Substitutions in a nanobody directed at an AsnC-family transcriptional regulator

The target is an AsnC-family transcriptional regulator from Thermoprotei, or possibly one domain of it.

Target sequence: MVEAFVFINTDIGAEDEVLEALTKMPEVKEAMIVYGPYDLVVRIATDTTENLRKIVSDKIRRMQKIRSTTTLIIAKSIIK

Starting nanobody, numbered sequentially along the chain: QVQLQESGGGLVQAGGSLRLSCAASGNTDNIYLMGWYRQAPGKEREFVASILSDGSIYYADSVKGRFTISRDNAKNTVYLQMNSLKPEDTAVYYCAVWQADYSGGLRLFIYWGQGTQVTVSS

Folding the sequences together gives this model.
Amino acid sequence: MVEAFVFINTDIGAEDEVLEALTKMPEVKEAMIVYGPYDLVVRIATDTTENLRKIVSDKIRRMQKIRSTTTLIIAKSIIK
Amino acid sequence: QVQLQESGGGLVQAGGSLRLSCAASGNTDNIYLMGWYRQAPGKEREFVASILSDGSIYYADSVKGRFTISRDNAKNTVYLQMNSLKPEDTAVYYCAVWQADYSGGLRLFIYWGQGTQVTVSS
């Protein structure tokens, strides 16, 4: 399993709309509206890196109100 | 933690109907939405329907007009009424809940059920 955080900036006022759309994607495990330089942070899990890139390019970036995405693939994690 | 238990799957002839149920238990505070997804053999899991806490309802295009989602808030149970079933609807159907945490902004977490098999024979 490959996991990544995707950092998203949206059009002004579109955060809730994008958040709702993300819930329709089974690969999305966690989604957040945040304060700071990004509008949303999304945790995605896929079976391969190829599928992860495809999800970002073909589904997330195609949302009309997303202005940018930045993807960080998780190398190691600790969850308590 | 939310625990989900699906029921109502089975074998049905094309044109028939089934009703799926999913009961949520455990910590059911702040449920943002409840929904149904499905995974056919050899295919990726896909969205089917969702019902949000504010009552908003969404369907995938492939099921619109044939499936109806509803919710019993007192029982924390979501239902999927599936009518006019087609062989293409054959899949494992998964219930899911998105639970909200408002402590630092808005954070949504998904919890999955174990799935129930629906088989539609031609």

All structures and outcomes below are predictions from a structural model, and none has been verified by experiment.

The first mutant has tryptophan in place of Gly105 in the binder's CDR3. It is inferior by the score to the starting design, which remains the baseline. Glycine only grazes target Ile33 and Tyr35, whereas the indole rests against Tyr35. However, binder Arg107 stops packing against target Glu30, so the added bulk may unsettle the neighboring part of the loop.

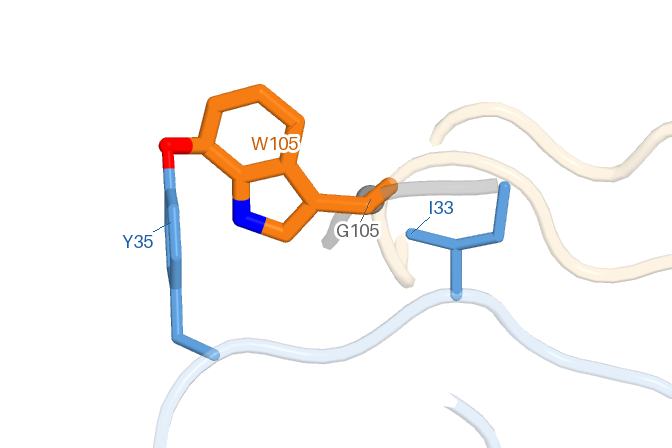
Tryptophan in place of Gly105 near target Ile33 and Tyr35, with the old side chain gray, the new one orange and target residues blue, as in all close-ups. Throughout, dashed lines are the polar contacts of just the one model drawn; the discussion ignores those that don't recur across predictions.

Glutamate in place of Leu108, also in CDR3, is far inferior by the score. In the baseline, the leucine lies against target Leu19 while its backbone hydrogen-bonds to that of target Ala31. The mutant cannot be placed reliably on the target, probably because a carboxylate is costly to bury against a hydrophobic patch.

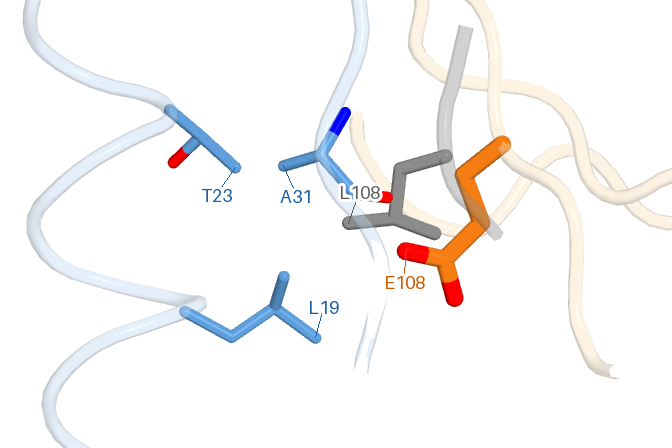
Glutamate in place of Leu108, overlaid on the baseline pose, with target Leu19, Thr23 and Ala31.

A mutant with glutamine in place of Ser50 in CDR2 and valine in place of Leu106 in CDR3 is superior by the score and becomes the baseline. Serine makes no consistent contact, but the longer glutamine reaches Lys24 on the target helix. Valine keeps the backbone hydrogen bond to target Ile33 while giving up the leucine's packing against Leu19 and Ile33. The new contact is a plausible source of the gain, though neither substitution is tested alone.

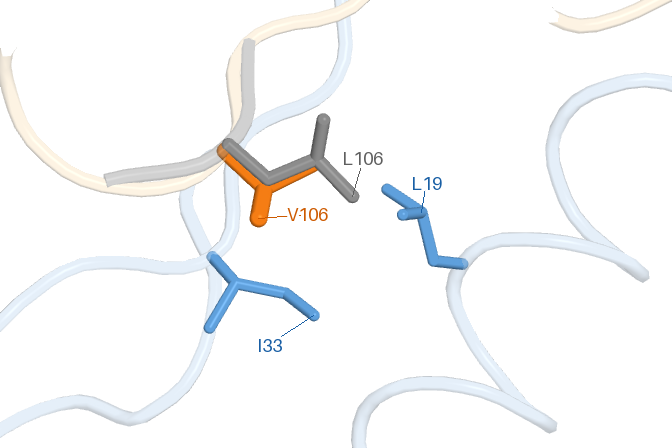
Valine in place of Leu106, with target Leu19 and Ile33.

With arginine in place of Leu52 and tryptophan in place of Ile110, the design is far inferior by the score. The baseline's Leu52 leans on target Glu20, and its Ile110 both packs against target Lys29 and pairs with its backbone. No dependable complex emerges for the mutant. Either larger side chain could crowd the interface, and their effects cannot be separated.

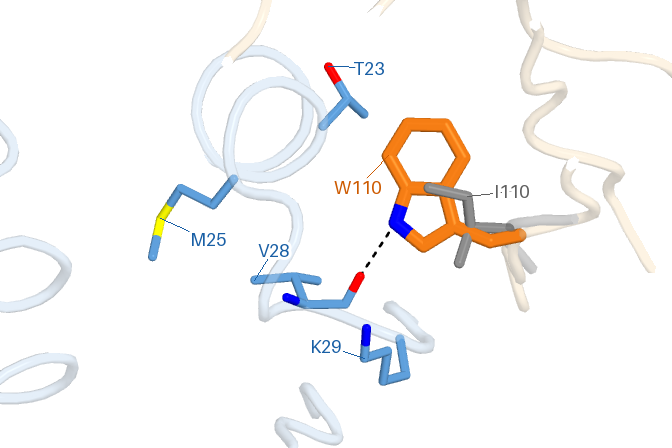
Tryptophan in place of Ile110, with target Thr23, Met25, Val28 and Lys29.

Leucine in place of Tyr32 in CDR1 yields a mutant far inferior by the score, with no well-defined binding arrangement. The tyrosine only brushes target Leu19, Glu20 and Thr23, so its contacts do not explain so large an effect. Its ring may help support the binder's own loops.

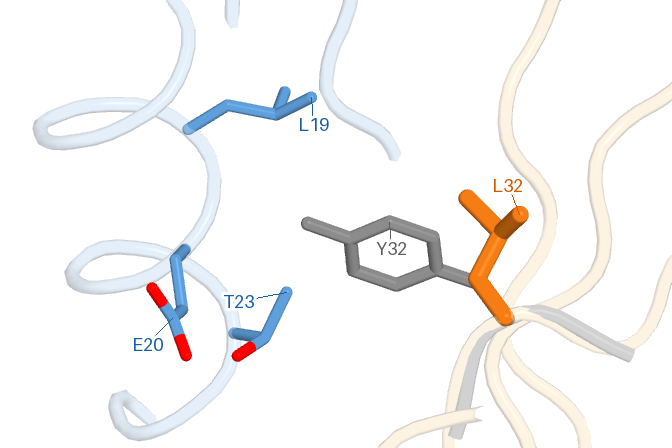
Leucine in place of Tyr32, overlaid on the baseline pose, with target Leu19, Glu20 and Thr23.

Leucine in place of Val106, together with proline in place of Arg107, is inferior by the score. The restored leucine packs against target Ile33, but the backbone hydrogen bond to that residue disappears. Proline still touches target Met32 but lacks the arginine's salt bridge and packing with Glu30, and binder Leu52 loses contact with target Glu20. Since leucine forms the backbone bond in the starting design, proline may be distorting the pairing of CDR3 with the target strand.

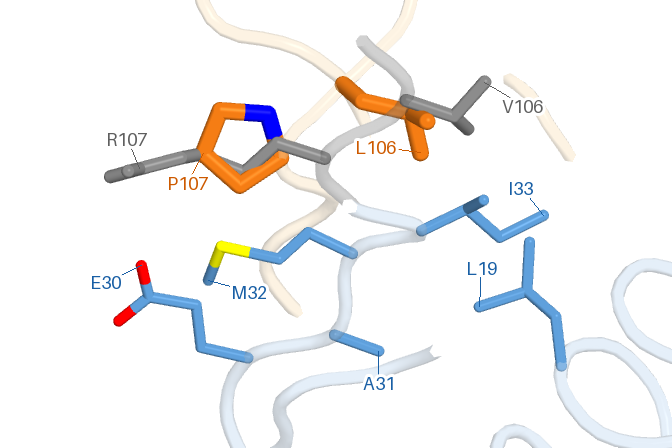
Leucine in place of Val106 and proline in place of Arg107, with target Leu19, Glu30, Ala31, Met32 and Ile33.

Threonine in place of Val106 is about equivalent by the score, and the baseline keeps valine. Both residues make the same backbone hydrogen bond to target Ile33. They are similar in size and β-branched, a shape suited to an extended backbone, which suggests that geometry matters more here than strict hydrophobicity.

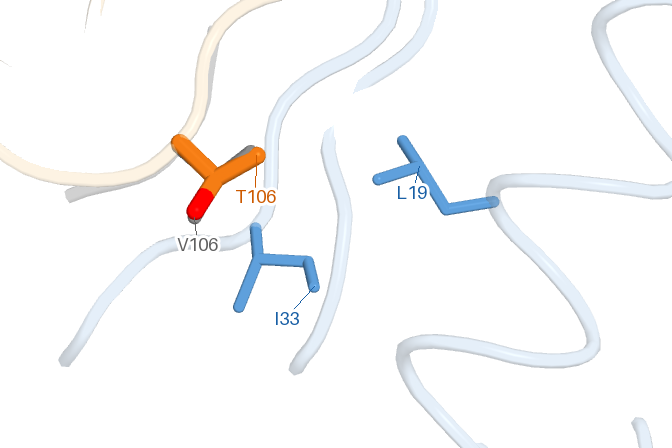
Threonine in place of Val106, with target Leu19 and Ile33.

The mutant carrying phenylalanine in place of Leu33 and tyrosine in place of Arg107 is far inferior by the score. In the baseline, binder Leu33 sits against target Thr23, while Arg107 pairs with the charge of target Glu30 and lies along Met32. The model finds no convincing fit for the mutant. Crowding at Thr23 and the absence of the salt bridge are both possible causes.

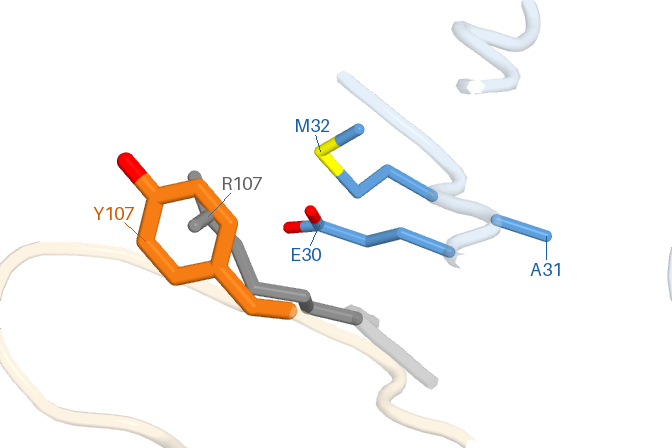
Tyrosine in place of Arg107, overlaid on the baseline pose, with target Glu30, Ala31 and Met32.

Aspartate in place of Gln50 and lysine in place of Leu108 together are far inferior by the score, and the placement of the binder becomes uncertain. The residues they replace pack against target Lys24 and Leu19, respectively. As with the earlier glutamate, a charge at position 108 probably suits the surface around Leu19 poorly, although aspartate may also contribute.

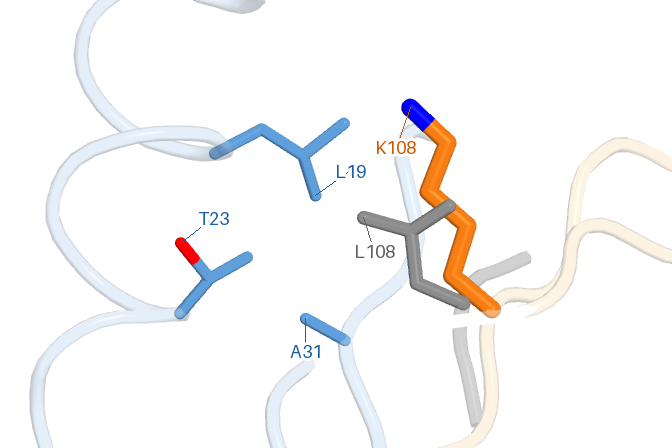
Lysine in place of Leu108, overlaid on the baseline pose, with target Leu19, Thr23 and Ala31.

Combining leucine in place of Tyr32 with tyrosine in place of Gln50 gives a design far inferior by the score. Neither the light touch of Tyr32 on the target helix nor the packing of Gln50 against target Lys24 can be traced in the mutant, whose pose is unreliable. Leucine at position 32 has this effect alone, so little is learned about tyrosine at position 50.

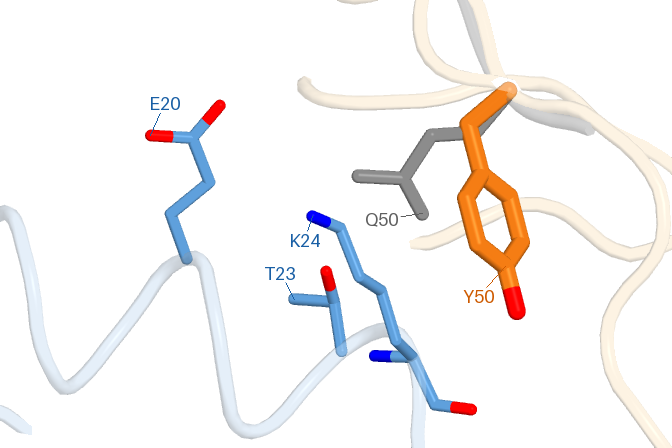
Tyrosine in place of Gln50, overlaid on the baseline pose, with target Glu20, Thr23 and Lys24.

Threonine in place of Gln50 with asparagine in place of Tyr58, both in CDR2, is inferior by the score. Threonine, short like the original serine, no longer reaches target Lys24. Asparagine preserves the tyrosine's hydrogen bond to target Glu20 and its contact with Lys24, but not its packing against Glu20. Although binder Tyr32 now meets target Thr23, the smaller pair appears to cover the helix less well.

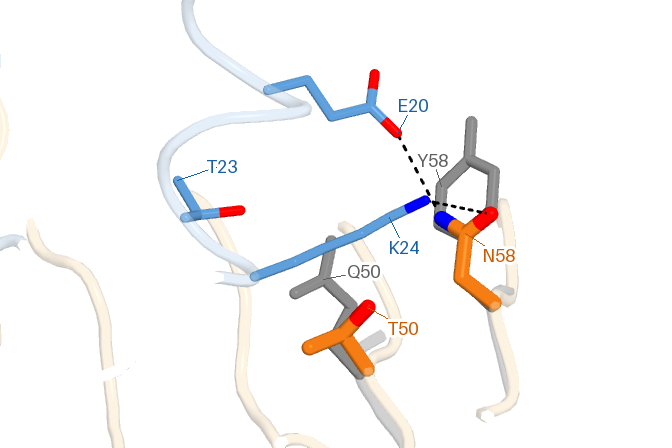
Asparagine in place of Tyr58 and threonine in place of Gln50, with target Glu20, Thr23 and Lys24.

A mutant bearing tyrosine in place of Trp98 and glutamine in place of Val106 is far inferior by the score and lacks a trustworthy docking position. Trp98 of CDR3 hydrogen-bonds to the backbone of target Thr23 and packs against Thr23, Val28 and Lys29, spanning helix and strand. Tyrosine probably cannot reproduce that geometry, though glutamine may also disturb the backbone pairing of position 106 with target Ile33.

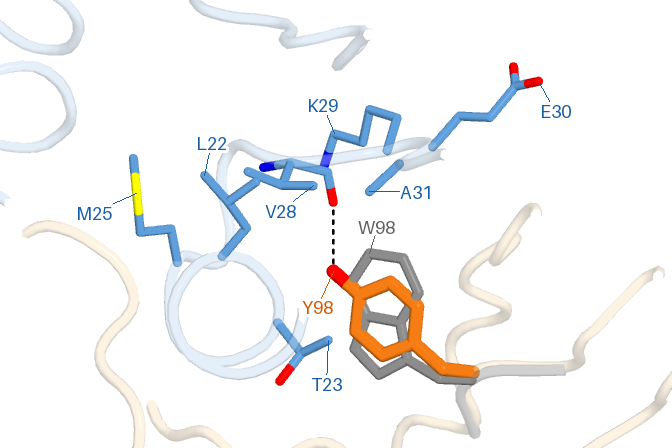
Tyrosine in place of Trp98, overlaid on the baseline pose, with target residues including Thr23, Val28 and Lys29.

Leucine in place of Ile110 is inferior by the score. Both isomers pack against target Lys29 and hydrogen-bond to its backbone, so the contacts do not account for the difference. One possibility is that a β-branched residue better maintains the extended conformation here.

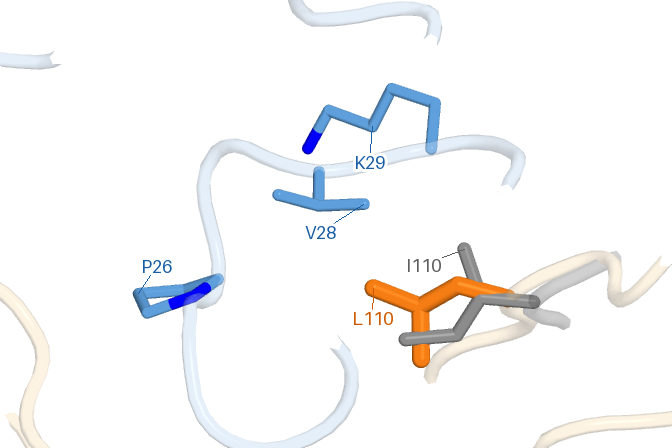
Leucine in place of Ile110, with target Pro26, Val28 and Lys29.

Arginine in place of Ser56 in CDR2 is superior by the score, and this mutant is carried forward as the baseline. Serine has no lasting contact with the target, whereas arginine forms a salt bridge with Glu20 on the target helix. A long, positively charged side chain evidently suits a position from which this carboxylate is otherwise out of reach.

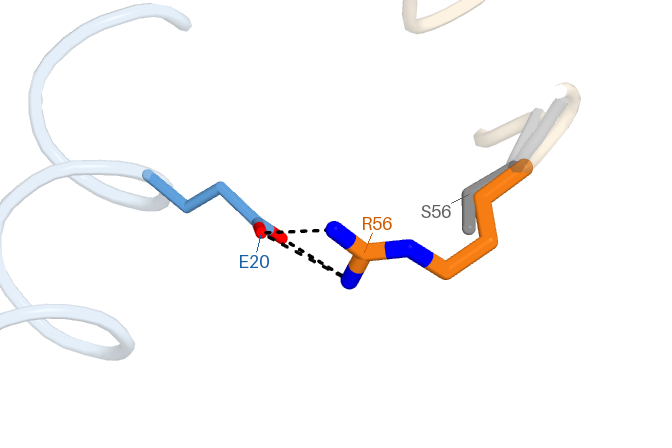
Arginine in place of Ser56, with target Glu20.

With leucine in place of Trp98 and methionine in place of Val106, the mutant is far inferior by the score, and its orientation on the target is unresolved. Leucine has neither the indole NH to bond with the backbone of target Thr23 nor the broad ring that covers Val28 and Lys29. This again suggests a need for tryptophan, but position 106, which pairs with target Ile33, again changes with it.

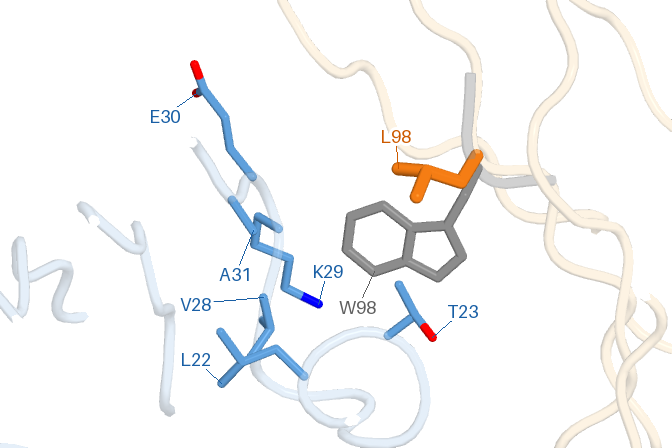
Leucine in place of Trp98, overlaid on the baseline pose, with target residues including Thr23, Val28 and Lys29.

Valine in place of both Leu52 and Ile110 is superior by the score and sets a new baseline. Val52 only skims target Glu20, where leucine packs, while Val110 retains the backbone bond and packing with target Lys29. Elsewhere, binder Tyr32 gains a hydrogen bond to target Glu20 and Gln50 gains one to the backbone of target Thr23, although binder Tyr37 leaves target Pro26. The smaller side chains may let the binder settle against the helix, but the gain cannot be assigned to either one.

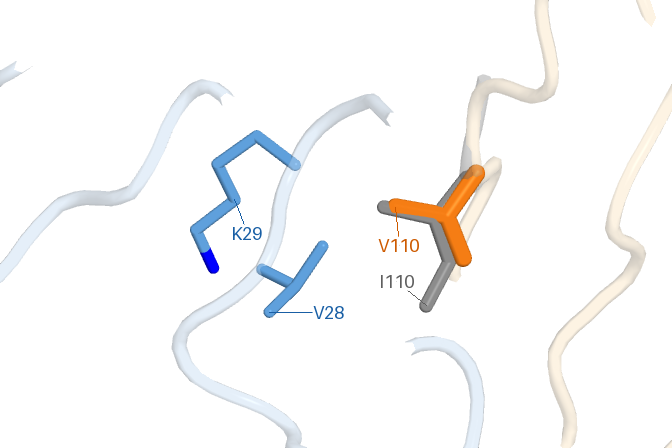
Valine in place of Ile110, with target Val28 and Lys29.

Serine in place of Asp54 with lysine in place of Val110 is far inferior by the score. Position 54 stays clear of the target. Lysine keeps the contacts with target Lys29 and adds hydrogen bonds to the backbone of Met25, Pro26 and Val28. Binder Tyr37 gains contacts with target Lys24 and Pro26, and Val52 with Glu20. However, Gln50 loses its bond to the Thr23 backbone, and Tyr32 and Val106 stop packing against target Glu20 and Leu19. The binder appears to shift, and the new bonds may not repay the cost of burying a charge.

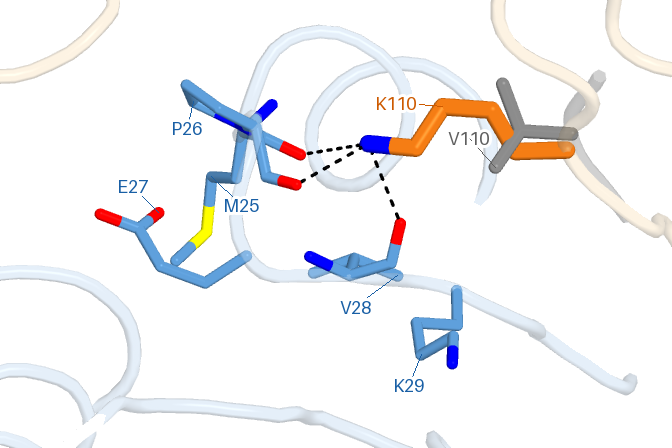
Lysine in place of Val110, with target Met25, Pro26, Glu27, Val28 and Lys29.

Isoleucine in place of Leu33 and valine in place of Arg107 produce a mutant far inferior by the score. Isoleucine still touches target Thr23 and valine still touches Met32, but the salt bridge to target Glu30 is gone. So are the hydrogen bonds from binder Gln50 to the Thr23 backbone and from Tyr58 to Glu20, and the packing of Val106 against Leu19. Every replacement of Arg107 accompanies a decline, consistent with a role for its charge, though none is made alone.

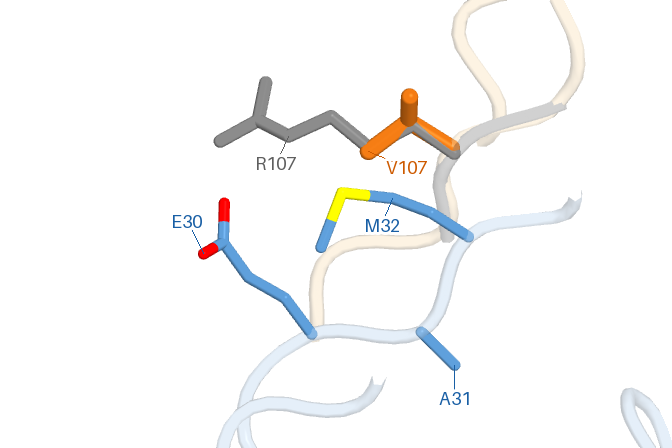
Valine in place of Arg107, with target Glu30, Ala31 and Met32.

Serine in place of Asp54, on its own, leaves the design essentially unchanged by the score and is not retained. Neither residue engages the target steadily, although binder Val52 and Tyr58 gain packing against target Glu20. This neutral result points to lysine at position 110 as the cause of the earlier double mutant's decline.

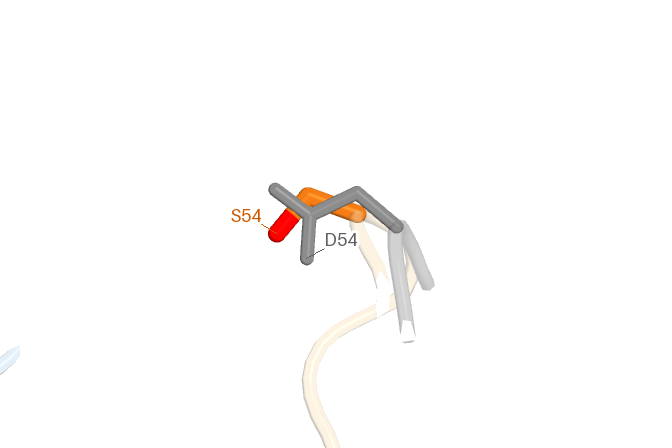
Serine in place of Asp54, with no target residue close enough to be drawn.

The best design overall carries Gln50, Val52, Arg56, Val106 and Val110. It is far superior by the score to the starting nanobody, and its interface is predicted with confidence.

Final sequence: QVQLQESGGGLVQAGGSLRLSCAASGNTDNIYLMGWYRQAPGKEREFVAQIVSDGRIYYADSVKGRFTISRDNAKNTVYLQMNSLKPEDTAVYYCAVWQADYSGGVRLFVYWGQGTQVTVSS

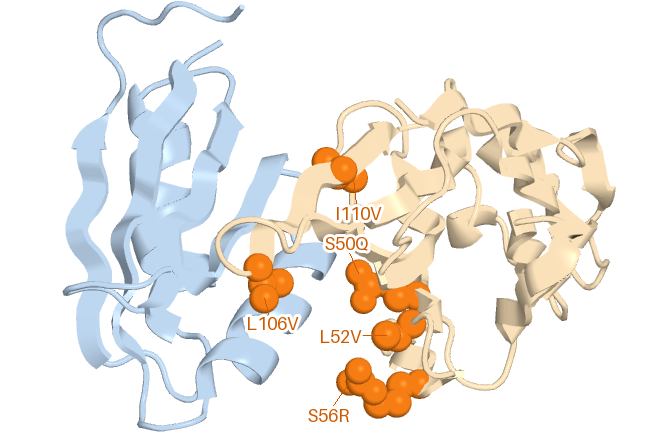
The final complex, with the target pale blue, the binder pale orange and side chains that differ from the start as orange spheres.

The predictions favor a binder whose CDR3 runs along the target strand, with backbone hydrogen bonds from positions 106, 108 and 110 to target Ile33, Ala31 and Lys29. Small β-branched residues suit the ends of this segment: valine or threonine at 106 and valine at 110. Between them, the preferred residues are arginine at 107, for target Glu30, and hydrophobic leucine at 108, for target Leu19. Trp98 bridges the target's strand and helix, and the framework residues Tyr37, Arg45, Phe47 and Trp112, never varied here, cover target Thr23, Lys24 and Pro26.

On the helix, the predictions favor polar side chains with enough reach: binder Arg56, Tyr32 and Tyr58 for target Glu20, and Gln50 for Thr23, supported by Leu33 and a compact Val52. They argue against charge at 108, lysine or leucine at 110, tryptophan at 105 and leucine at 32. On the less direct evidence of paired substitutions, they also discourage replacing Trp98 or Arg107 and shortening Gln50 or Tyr58.